# Reshaping an antibody interface against the toxin HicA

Let's begin with the starting design, an antibody Fv that sat across the strands and a neighbouring helix of the toxin HicA from Bacillota. Every structure and binding effect here was inferred by computation, and none was measured.

The target: MSQWAKLLARIHNNPKTVTFDELDNILQRAGYERRQPRSGSSHYVYTKGTRILTVPKHSPYVKESYVKAALRVLEEEGNES

The starting design: VH: EVQLVQSGAEVKKPGASVKVSCKASGYTFTDYYIHWVRQAPGQGLEWIGYIDPDDGGTTYRRKFQGRVTMTADTSTSTVYMELSSLRSEDTAVYYCARTDNPTLLPNGFAYWGQGTLVTVSS VL: DVQVTQSPSSLSASVGDRVTITCRSSQSLDDPDNYFTISWYLHKPGKAPQLLIYEVSRLESGVPDRFSGSGSGTDFTLTISSLQPEDFATYYCQQSDVTSVTFGQGTKVEIK

A model of the two together, with the target as the first chain:
Amino acid sequence: MSQWAKLLARIHNNPKTVTFDELDNILQRAGYERRQPRSGSSHYVYTKGTRILTVPKHSPYVKESYVKAALRVLEEEGNES
Amino acid sequence: EVQLVQSGAEVKKPGASVKVSCKASGYTFTDYYIHWVRQAPGQGLEWIGYIDPDDGGTTYRRKFQGRVTMTADTSTSTVYMELSSLRSEDTAVYYCARTDNPTLLPNGFAYWGQGTLVTVSS
Amino acid sequence: DVQVTQSPSSLSASVGDRVTITCRSSQSLDDPDNYFTISWYLHKPGKAPQLLIYEVSRLESGVPDRFSGSGSGTDFTLTISSLQPEDFATYYCQQSDVTSVTFGQGTKVEIK
């Protein structure tokens, strides 16, 4: 089992305890480029081709619904390949 | 099956308020934003704003700021939109809508309510 | 504020025609500071709008593949490769980011 598969499995099992830095790392490893937020925005923007993801920065953990949504997108991309 | 079922038509006088409901079913209510869009007679679609049912957070188009209030009741899976200080130009069909993806993506509205006609006349 | 302009405002075409509708944004997707998307809808009187295309070019589930979307820079298009009688409707583009949504003014497609 690859380290990537182990990381994704851990986050699937523990979506409530994912930090912004962890989600950021996952998205960038999946090929998303992080963009600088617009002035006054709490949202970080990630792009890959025409797909755009936005993630609000929260501490200590990213809201579970954002984690689950990111995982769904990444799974869909894996199935499309 | 995802469904959004809206309350019935309303007739109001200028200066009154209207509150339209949107009952969601067939999915996890708190995982998706609910948007509101209206269409006045002979006009195009106009976005009003959205609510995050998970925490009650809202974003309104500037034109409606101060006149619109959106709320969510998780016990009934229902979103409400209240528009105050009604004018004749607020006559429109009002729709609730949900995106295809959860909160991360700026994407299209895949699911729509049936619409609620609000008529403002003296 | 974001501006989105559709053209044409209306058109007439015959069954089988190729139809192209354009949507022009006041922001360019070529600018790395812009992060918006374009969706396309079909709207018939008395019915809710129907999503056709999202993320510029992705076809919504259940939508016939005669519909396609594309775009570059400020210009985005909806194409109907072979117009069918059921395609008589008004079409809207939508530009959105996570915090704001703007619809074009609409294009009415009439079947001859």

Numbering runs sequentially along each chain. I'll mark antibody residues VH or VL; unmarked residues belong to HicA.

In the middle lay CDR-H3, with VH Pro102 against Ala69, VH Thr103 against Tyr66 and VH Leu105 against Ile52. Acidic residues flanked it: VH Asp52 and VH Asp54 paired with Lys63, and VL Glu55 with Arg51. This design was our first reference, meaning the best so far, from which each mutant was made and against which it was judged.

## 1. VH Leu105 and VL Phe36

Changing VH leucine 105 to methionine and VL phenylalanine 36 to valine left predicted affinity about the same. The leucine had rested on Ile52, whereas the methionine only grazed Ile52 and Thr54. VL position 36 brushed Ile52 either way. A new hydrogen bond from VH Asp31 to Ser65 may have offset the looser packing. The reference stood.

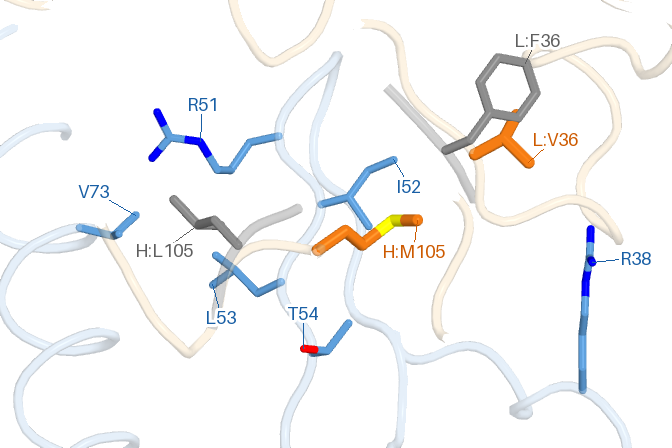
VH leucine 105 to methionine and VL phenylalanine 36 to valine near Ile52 and Thr54, with old side chains gray, new ones orange and target residues blue. The close-ups each come from a single predicted structure, whose polar contacts are dashed; the description keeps to bonds found in a majority of the models.

## 2. VH Thr103 and VL Thr99

With VH threonine 103 to leucine and VL threonine 99 to tyrosine, predicted affinity increased. The leucine kept the contact with Tyr66 and reached Ala69, plausibly because a larger nonpolar side chain suits that helix face. VL Thr99 had made no lasting contact, but the tyrosine lay against Arg38 and hydrogen-bonded to Ser41. Either mutation could have supplied the gain, and both entered the reference.

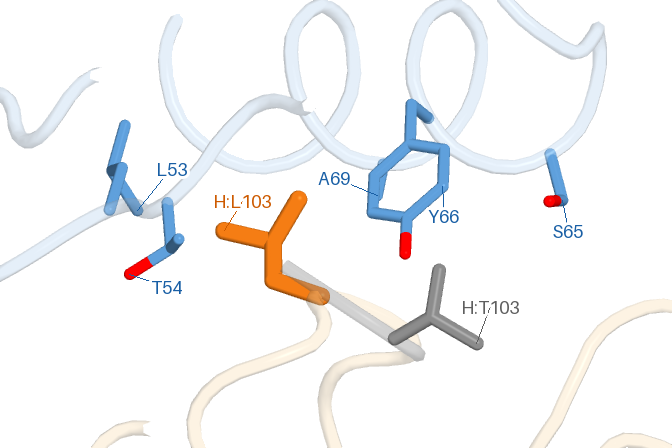
VH threonine 103 to leucine beside Tyr66 and Ala69.

## 3. VH Leu104 and VH Leu105

Next came VH leucine 104 to lysine and VH leucine 105 to proline, and predicted affinity hardly moved. The lysine gave up a faint contact with Thr54, while the proline shifted its position's packing from Ile52 to Thr54. VH Asp52 also lost its salt bridge to Lys63. Neither mutation was kept.

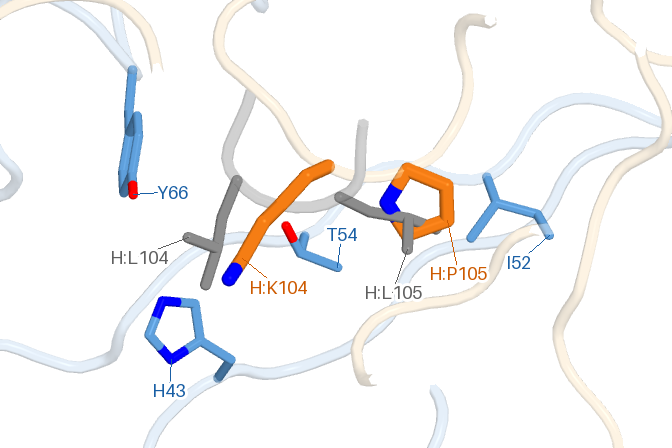
VH leucine 104 to lysine and VH leucine 105 to proline near Ile52 and Thr54.

## 4. VH Asp31 and VL Arg58

VH aspartate 31 to lysine, together with VL arginine 58 to glutamine, decreased predicted affinity sharply. The aspartate had skimmed Ser65, and the arginine had paired with Glu80 despite lying near Arg51. The mutant could not be placed reliably, so repulsion between the new lysine and nearby Lys68 is only a guess. The reference stayed.

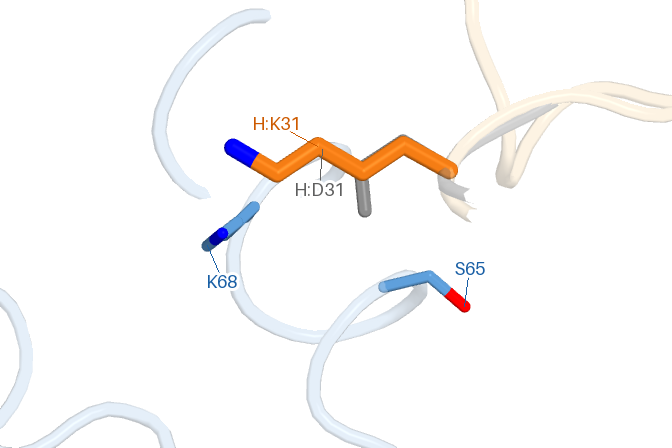
VH aspartate 31 to lysine, laid onto the reference pose, near Ser65 and Lys68.

## 5. VL Glu55 and VL Asp97

This mutant combined VL glutamate 55 to tyrosine with VL aspartate 97 to tryptophan, and the decrease in predicted affinity was large. The glutamate had formed a salt bridge with Arg51, and the aspartate had just reached Arg38. No trustworthy pose emerged, but bulky aromatics may have been poor substitutes for acids facing arginines. Both were dropped.

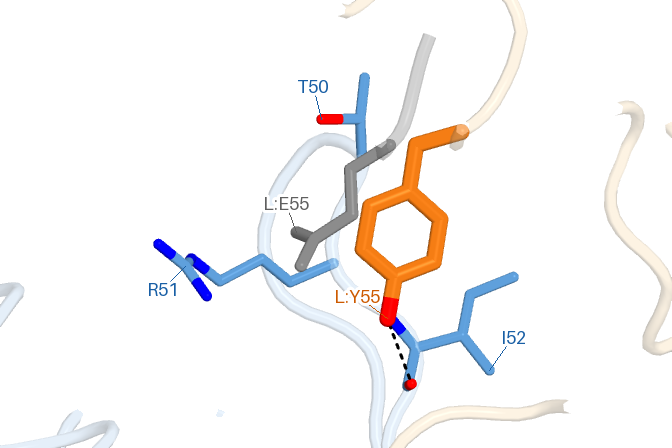
VL glutamate 55 to tyrosine beside Thr50, Arg51 and Ile52.

## 6. VH Pro106, VL Ser57 and VL Val98

Three mutations, VH proline 106 to tyrosine, VL serine 57 to aspartate and VL valine 98 to isoleucine, left predicted affinity level. The tyrosine reached Ile52 and Thr54, though only lightly, and VL position 57 stayed out of contact. The isoleucine leaned on Val45 where the valine had leaned on Thr54. This looked like an even trade, and the reference held.

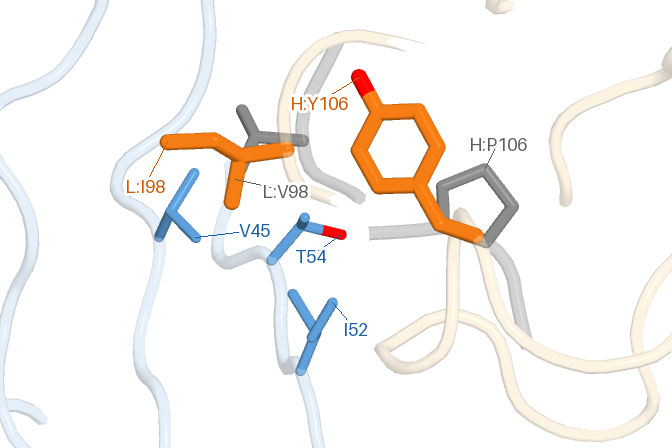
VL valine 98 to isoleucine and VH proline 106 to tyrosine near Val45, Ile52 and Thr54, with the old binder laid onto the new pose.

## 7. VH Asp55 and VL Asp33

After VH aspartate 55 to glutamine and VL aspartate 33 to glutamate, predicted affinity was essentially unchanged. Neither aspartate had a stable partner in the reference. The glutamine found a hydrogen bond to His58 and the glutamate found nothing, while VH Asp52 let go of Lys63. The mutant was set aside.

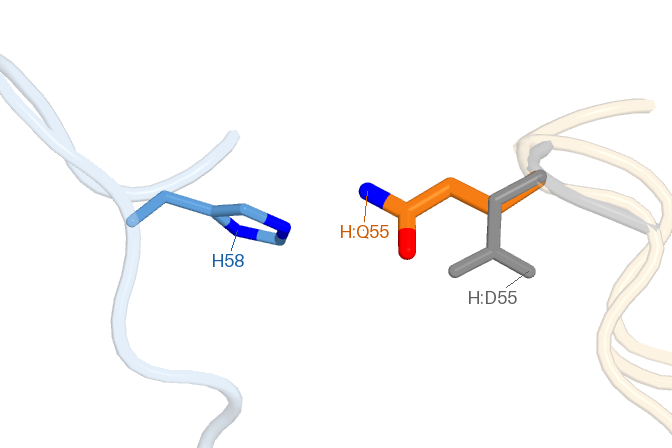
VH aspartate 55 to glutamine near His58, with the old binder laid onto the new pose.

## 8. VH Tyr33, VH Pro102 and VH Leu103

Mutating VH tyrosine 33 to serine, VH proline 102 to threonine and VH leucine 103 to arginine decreased predicted affinity. The serine lost the tyrosine's hydrogen bond to Tyr66, although the threonine still met Ala69. The arginine abandoned the leucine's packing on Tyr66 and Ala69. A charged side chain probably suited that patch poorly, though its effect was not isolated. None was retained.

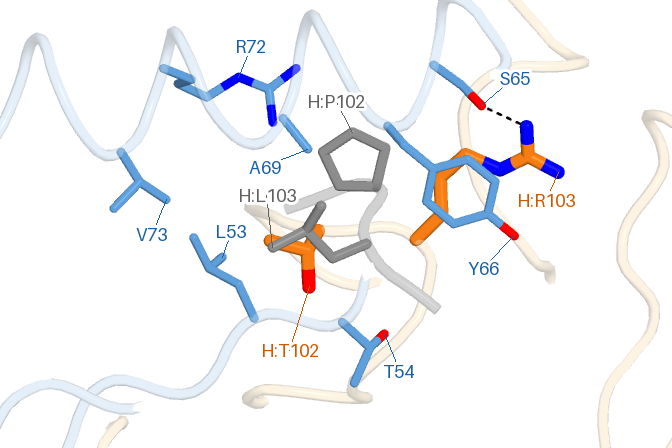
VH leucine 103 to arginine and VH proline 102 to threonine beside Tyr66 and Ala69.

## 9. VH Asn101, VH Leu104 and VL Tyr99

Here we had VH asparagine 101 to proline, VH leucine 104 to lysine and VL tyrosine 99 to serine, and predicted affinity decreased. The proline settled against Arg72, and the lysine engaged Ser65 and Tyr66, both replacing faint contacts. The small serine, however, lost the bond to Ser41 and most of the contact with Arg38. That loss may have outweighed the gains, and the reference remained.

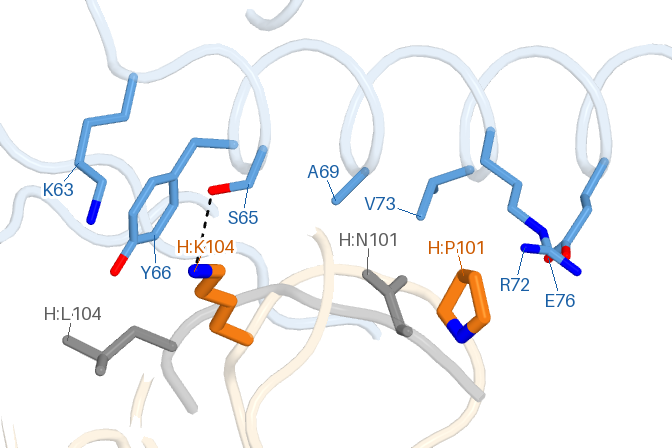
VH leucine 104 to lysine and VH asparagine 101 to proline near Ser65, Tyr66 and Arg72.

## 10. VH Asp100 and VL Asp97

VH aspartate 100 to glycine and VL aspartate 97 to glutamate made no appreciable difference to predicted affinity. The aspartates had only grazed Arg72 and Arg38, respectively, and their replacements held no contact, suggesting that both positions were peripheral. Neither change went forward.

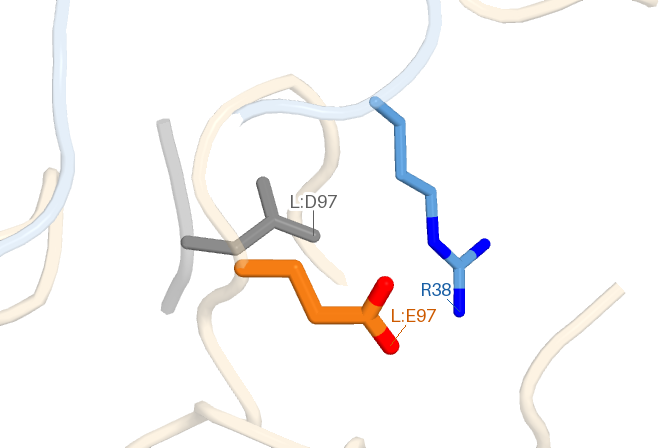
VL aspartate 97 to glutamate near Arg38.

## 11. VL Glu55 and VL Ser57

Pairing VL glutamate 55 to arginine with VL serine 57 to proline brought a steep decrease in predicted affinity. The serine had no steady partner, but the glutamate had paired with Arg51. Reversing that charge could repel the target, and proline could distort the loop, though there was no dependable pose to check. Notice that both mutants lacking VL Glu55 fared badly, each alongside another mutation. The reference was kept.

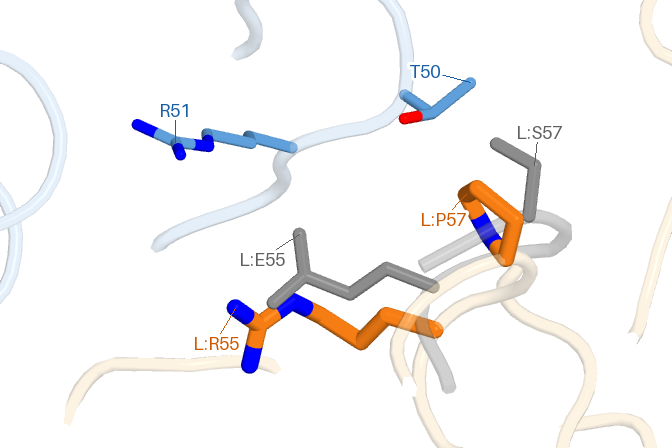
VL glutamate 55 to arginine and VL serine 57 to proline near Thr50 and Arg51.

## 12. VH Leu104 and VH Leu105

With VH leucine 104 to proline and VH leucine 105 to proline, predicted affinity decreased. VH Pro104 turned a light touch on Thr54 into backbone hydrogen bonding, and VH Pro105 preserved the packing on Ile52. The contacts did not explain this result, and the mutant was discarded.

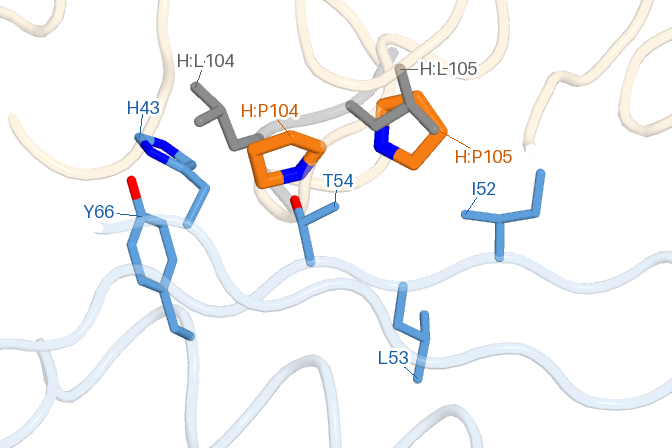
VH leucine 104 to proline and VH leucine 105 to proline beside Ile52 and Thr54.

## 13. VH Leu104 and VL Asp33

VH leucine 104 to aspartate and VL aspartate 33 to leucine together decreased predicted affinity. The old leucine had brushed Thr54, and the old aspartate had no lasting contact. An acid might be costly to bury near Leu53 and Val55, but the mutant's placement was too uncertain to tell. The reference stood.

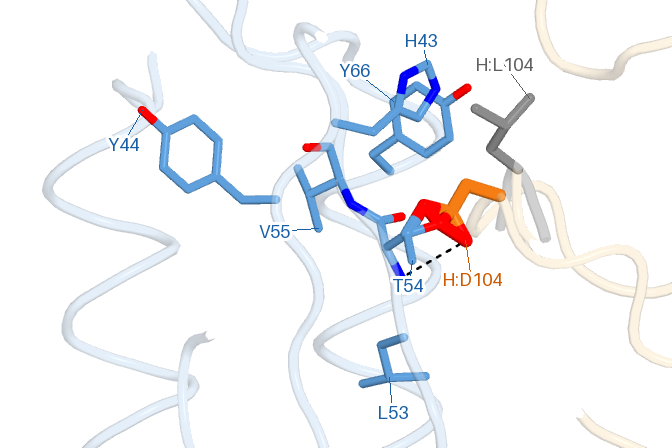
VH leucine 104 to aspartate near Leu53, Thr54 and Val55.

## 14. VH Tyr33, VH Leu104 and VH Asn107

Now take VH tyrosine 33 to isoleucine, VH leucine 104 to lysine and VH asparagine 107 to isoleucine. Predicted affinity increased. VH Ile107 made a nonpolar contact with Ile52 that the asparagine had lacked. The lysine lay along Leu53, despite the nearby positive charge of Arg51. VH Ile33 gave up the hydrogen bond to Tyr66, while VH Asp31 took over Lys63 from VH Asp52 and bonded to Ser65.

The same lysine had appeared in earlier mutants without a gain, which makes VH Ile107 a tempting but unproven explanation. All three mutations joined the reference.

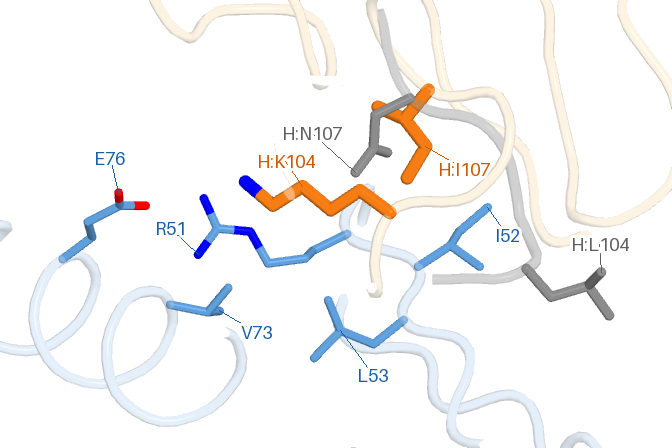
VH leucine 104 to lysine and VH asparagine 107 to isoleucine near Arg51, Ile52 and Leu53, with the old binder laid onto the new pose.

## 15. VH Leu105 and VH Pro106

Changing VH leucine 105 to proline and VH proline 106 to tyrosine produced a large increase in predicted affinity. The new proline kept the leucine's contact with Thr54, and the tyrosine added a hydrogen bond to it from a previously idle position. VL Glu55 exchanged its salt bridge with Arg51 for a hydrogen bond to the Ile52 backbone.

We met these mutations separately in mutants 3 and 6, with no gain, so the benefit probably depended on their pairing or on the remodelled loop around them. This mutant became the reference.

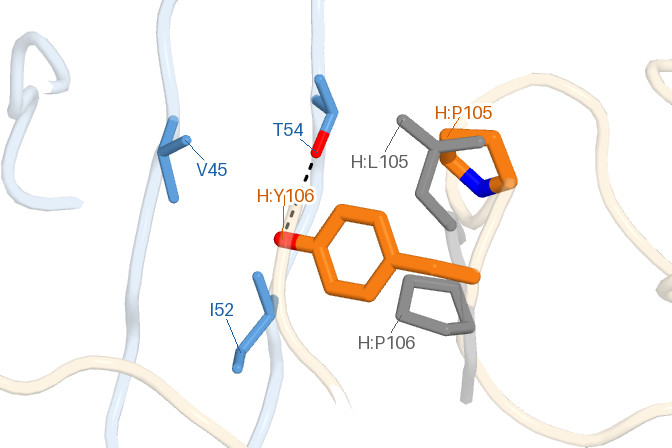
VH leucine 105 to proline and VH proline 106 to tyrosine near Val45, Ile52 and Thr54.

## 16. VH Pro102 and VH Tyr106

After VH proline 102 to isoleucine and VH tyrosine 106 to leucine, predicted affinity decreased. The isoleucine held Tyr66 but lost Ala69, and the leucine, lacking a hydroxyl, lost the bond to Thr54. VH Leu103 also slipped off Val55, hinting that the loop had shifted. Neither mutation was adopted.

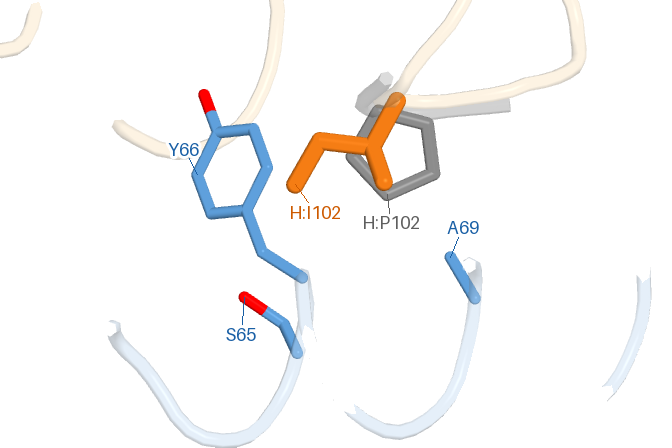
VH proline 102 to isoleucine beside Ser65, Tyr66 and Ala69.

## What HicA wants from a binder

The best design overall was mutant 15, which also carried the mutations of mutants 2 and 14. Its predicted affinity was far above that of the start, and its interface was modelled with moderate confidence.

The final design: VH: EVQLVQSGAEVKKPGASVKVSCKASGYTFTDYIIHWVRQAPGQGLEWIGYIDPDDGGTTYRRKFQGRVTMTADTSTSTVYMELSSLRSEDTAVYYCARTDNPLKPYIGFAYWGQGTLVTVSS VL: DVQVTQSPSSLSASVGDRVTITCRSSQSLDDPDNYFTISWYLHKPGKAPQLLIYEVSRLESGVPDRFSGSGSGTDFTLTISSLQPEDFATYYCQQSDVYSVTFGQGTKVEIK

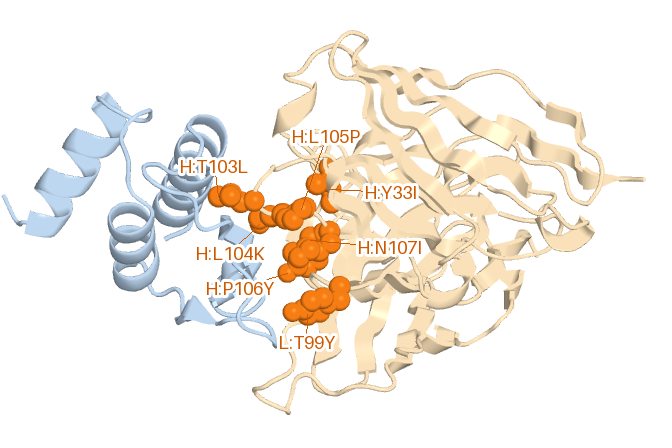
The final complex, with HicA pale blue, the antibody pale orange and side chains that differ from the start as orange spheres.

So what did the predictions favor? At the centre, they favored a largely nonpolar CDR-H3 spanning helix and strand. VH Pro102 covered Tyr66 and Ala69, while VH Leu103 nestled among Leu53, Val55, Tyr66, Ala69 and Ala70 and paired its backbone with Thr54. Along the strand, the favored combination put the long side chain of VH Lys104 on Leu53, VH Pro105 and the hydrogen-bonding VH Tyr106 at Thr54, and the nonpolar VH Ile107 on Ile52.

Around that centre, they favored acids and tyrosines: VH Asp31 and VH Asp54 at Lys63, VL Glu55 beside Arg51 and the neighbouring backbone, VL Tyr35 on Arg35 and Val45, and VL Tyr99 at Pro37 and Arg38.

They disfavored mutants that replaced VL Glu55, reversed the charge of VH Asp31, put arginine at VH 103, put aspartate or proline at VH 104, or removed the tyrosine at VL 99 or VH 106. Each of those mutations came with others, so take them as predicted tendencies that depend on the surrounding residues.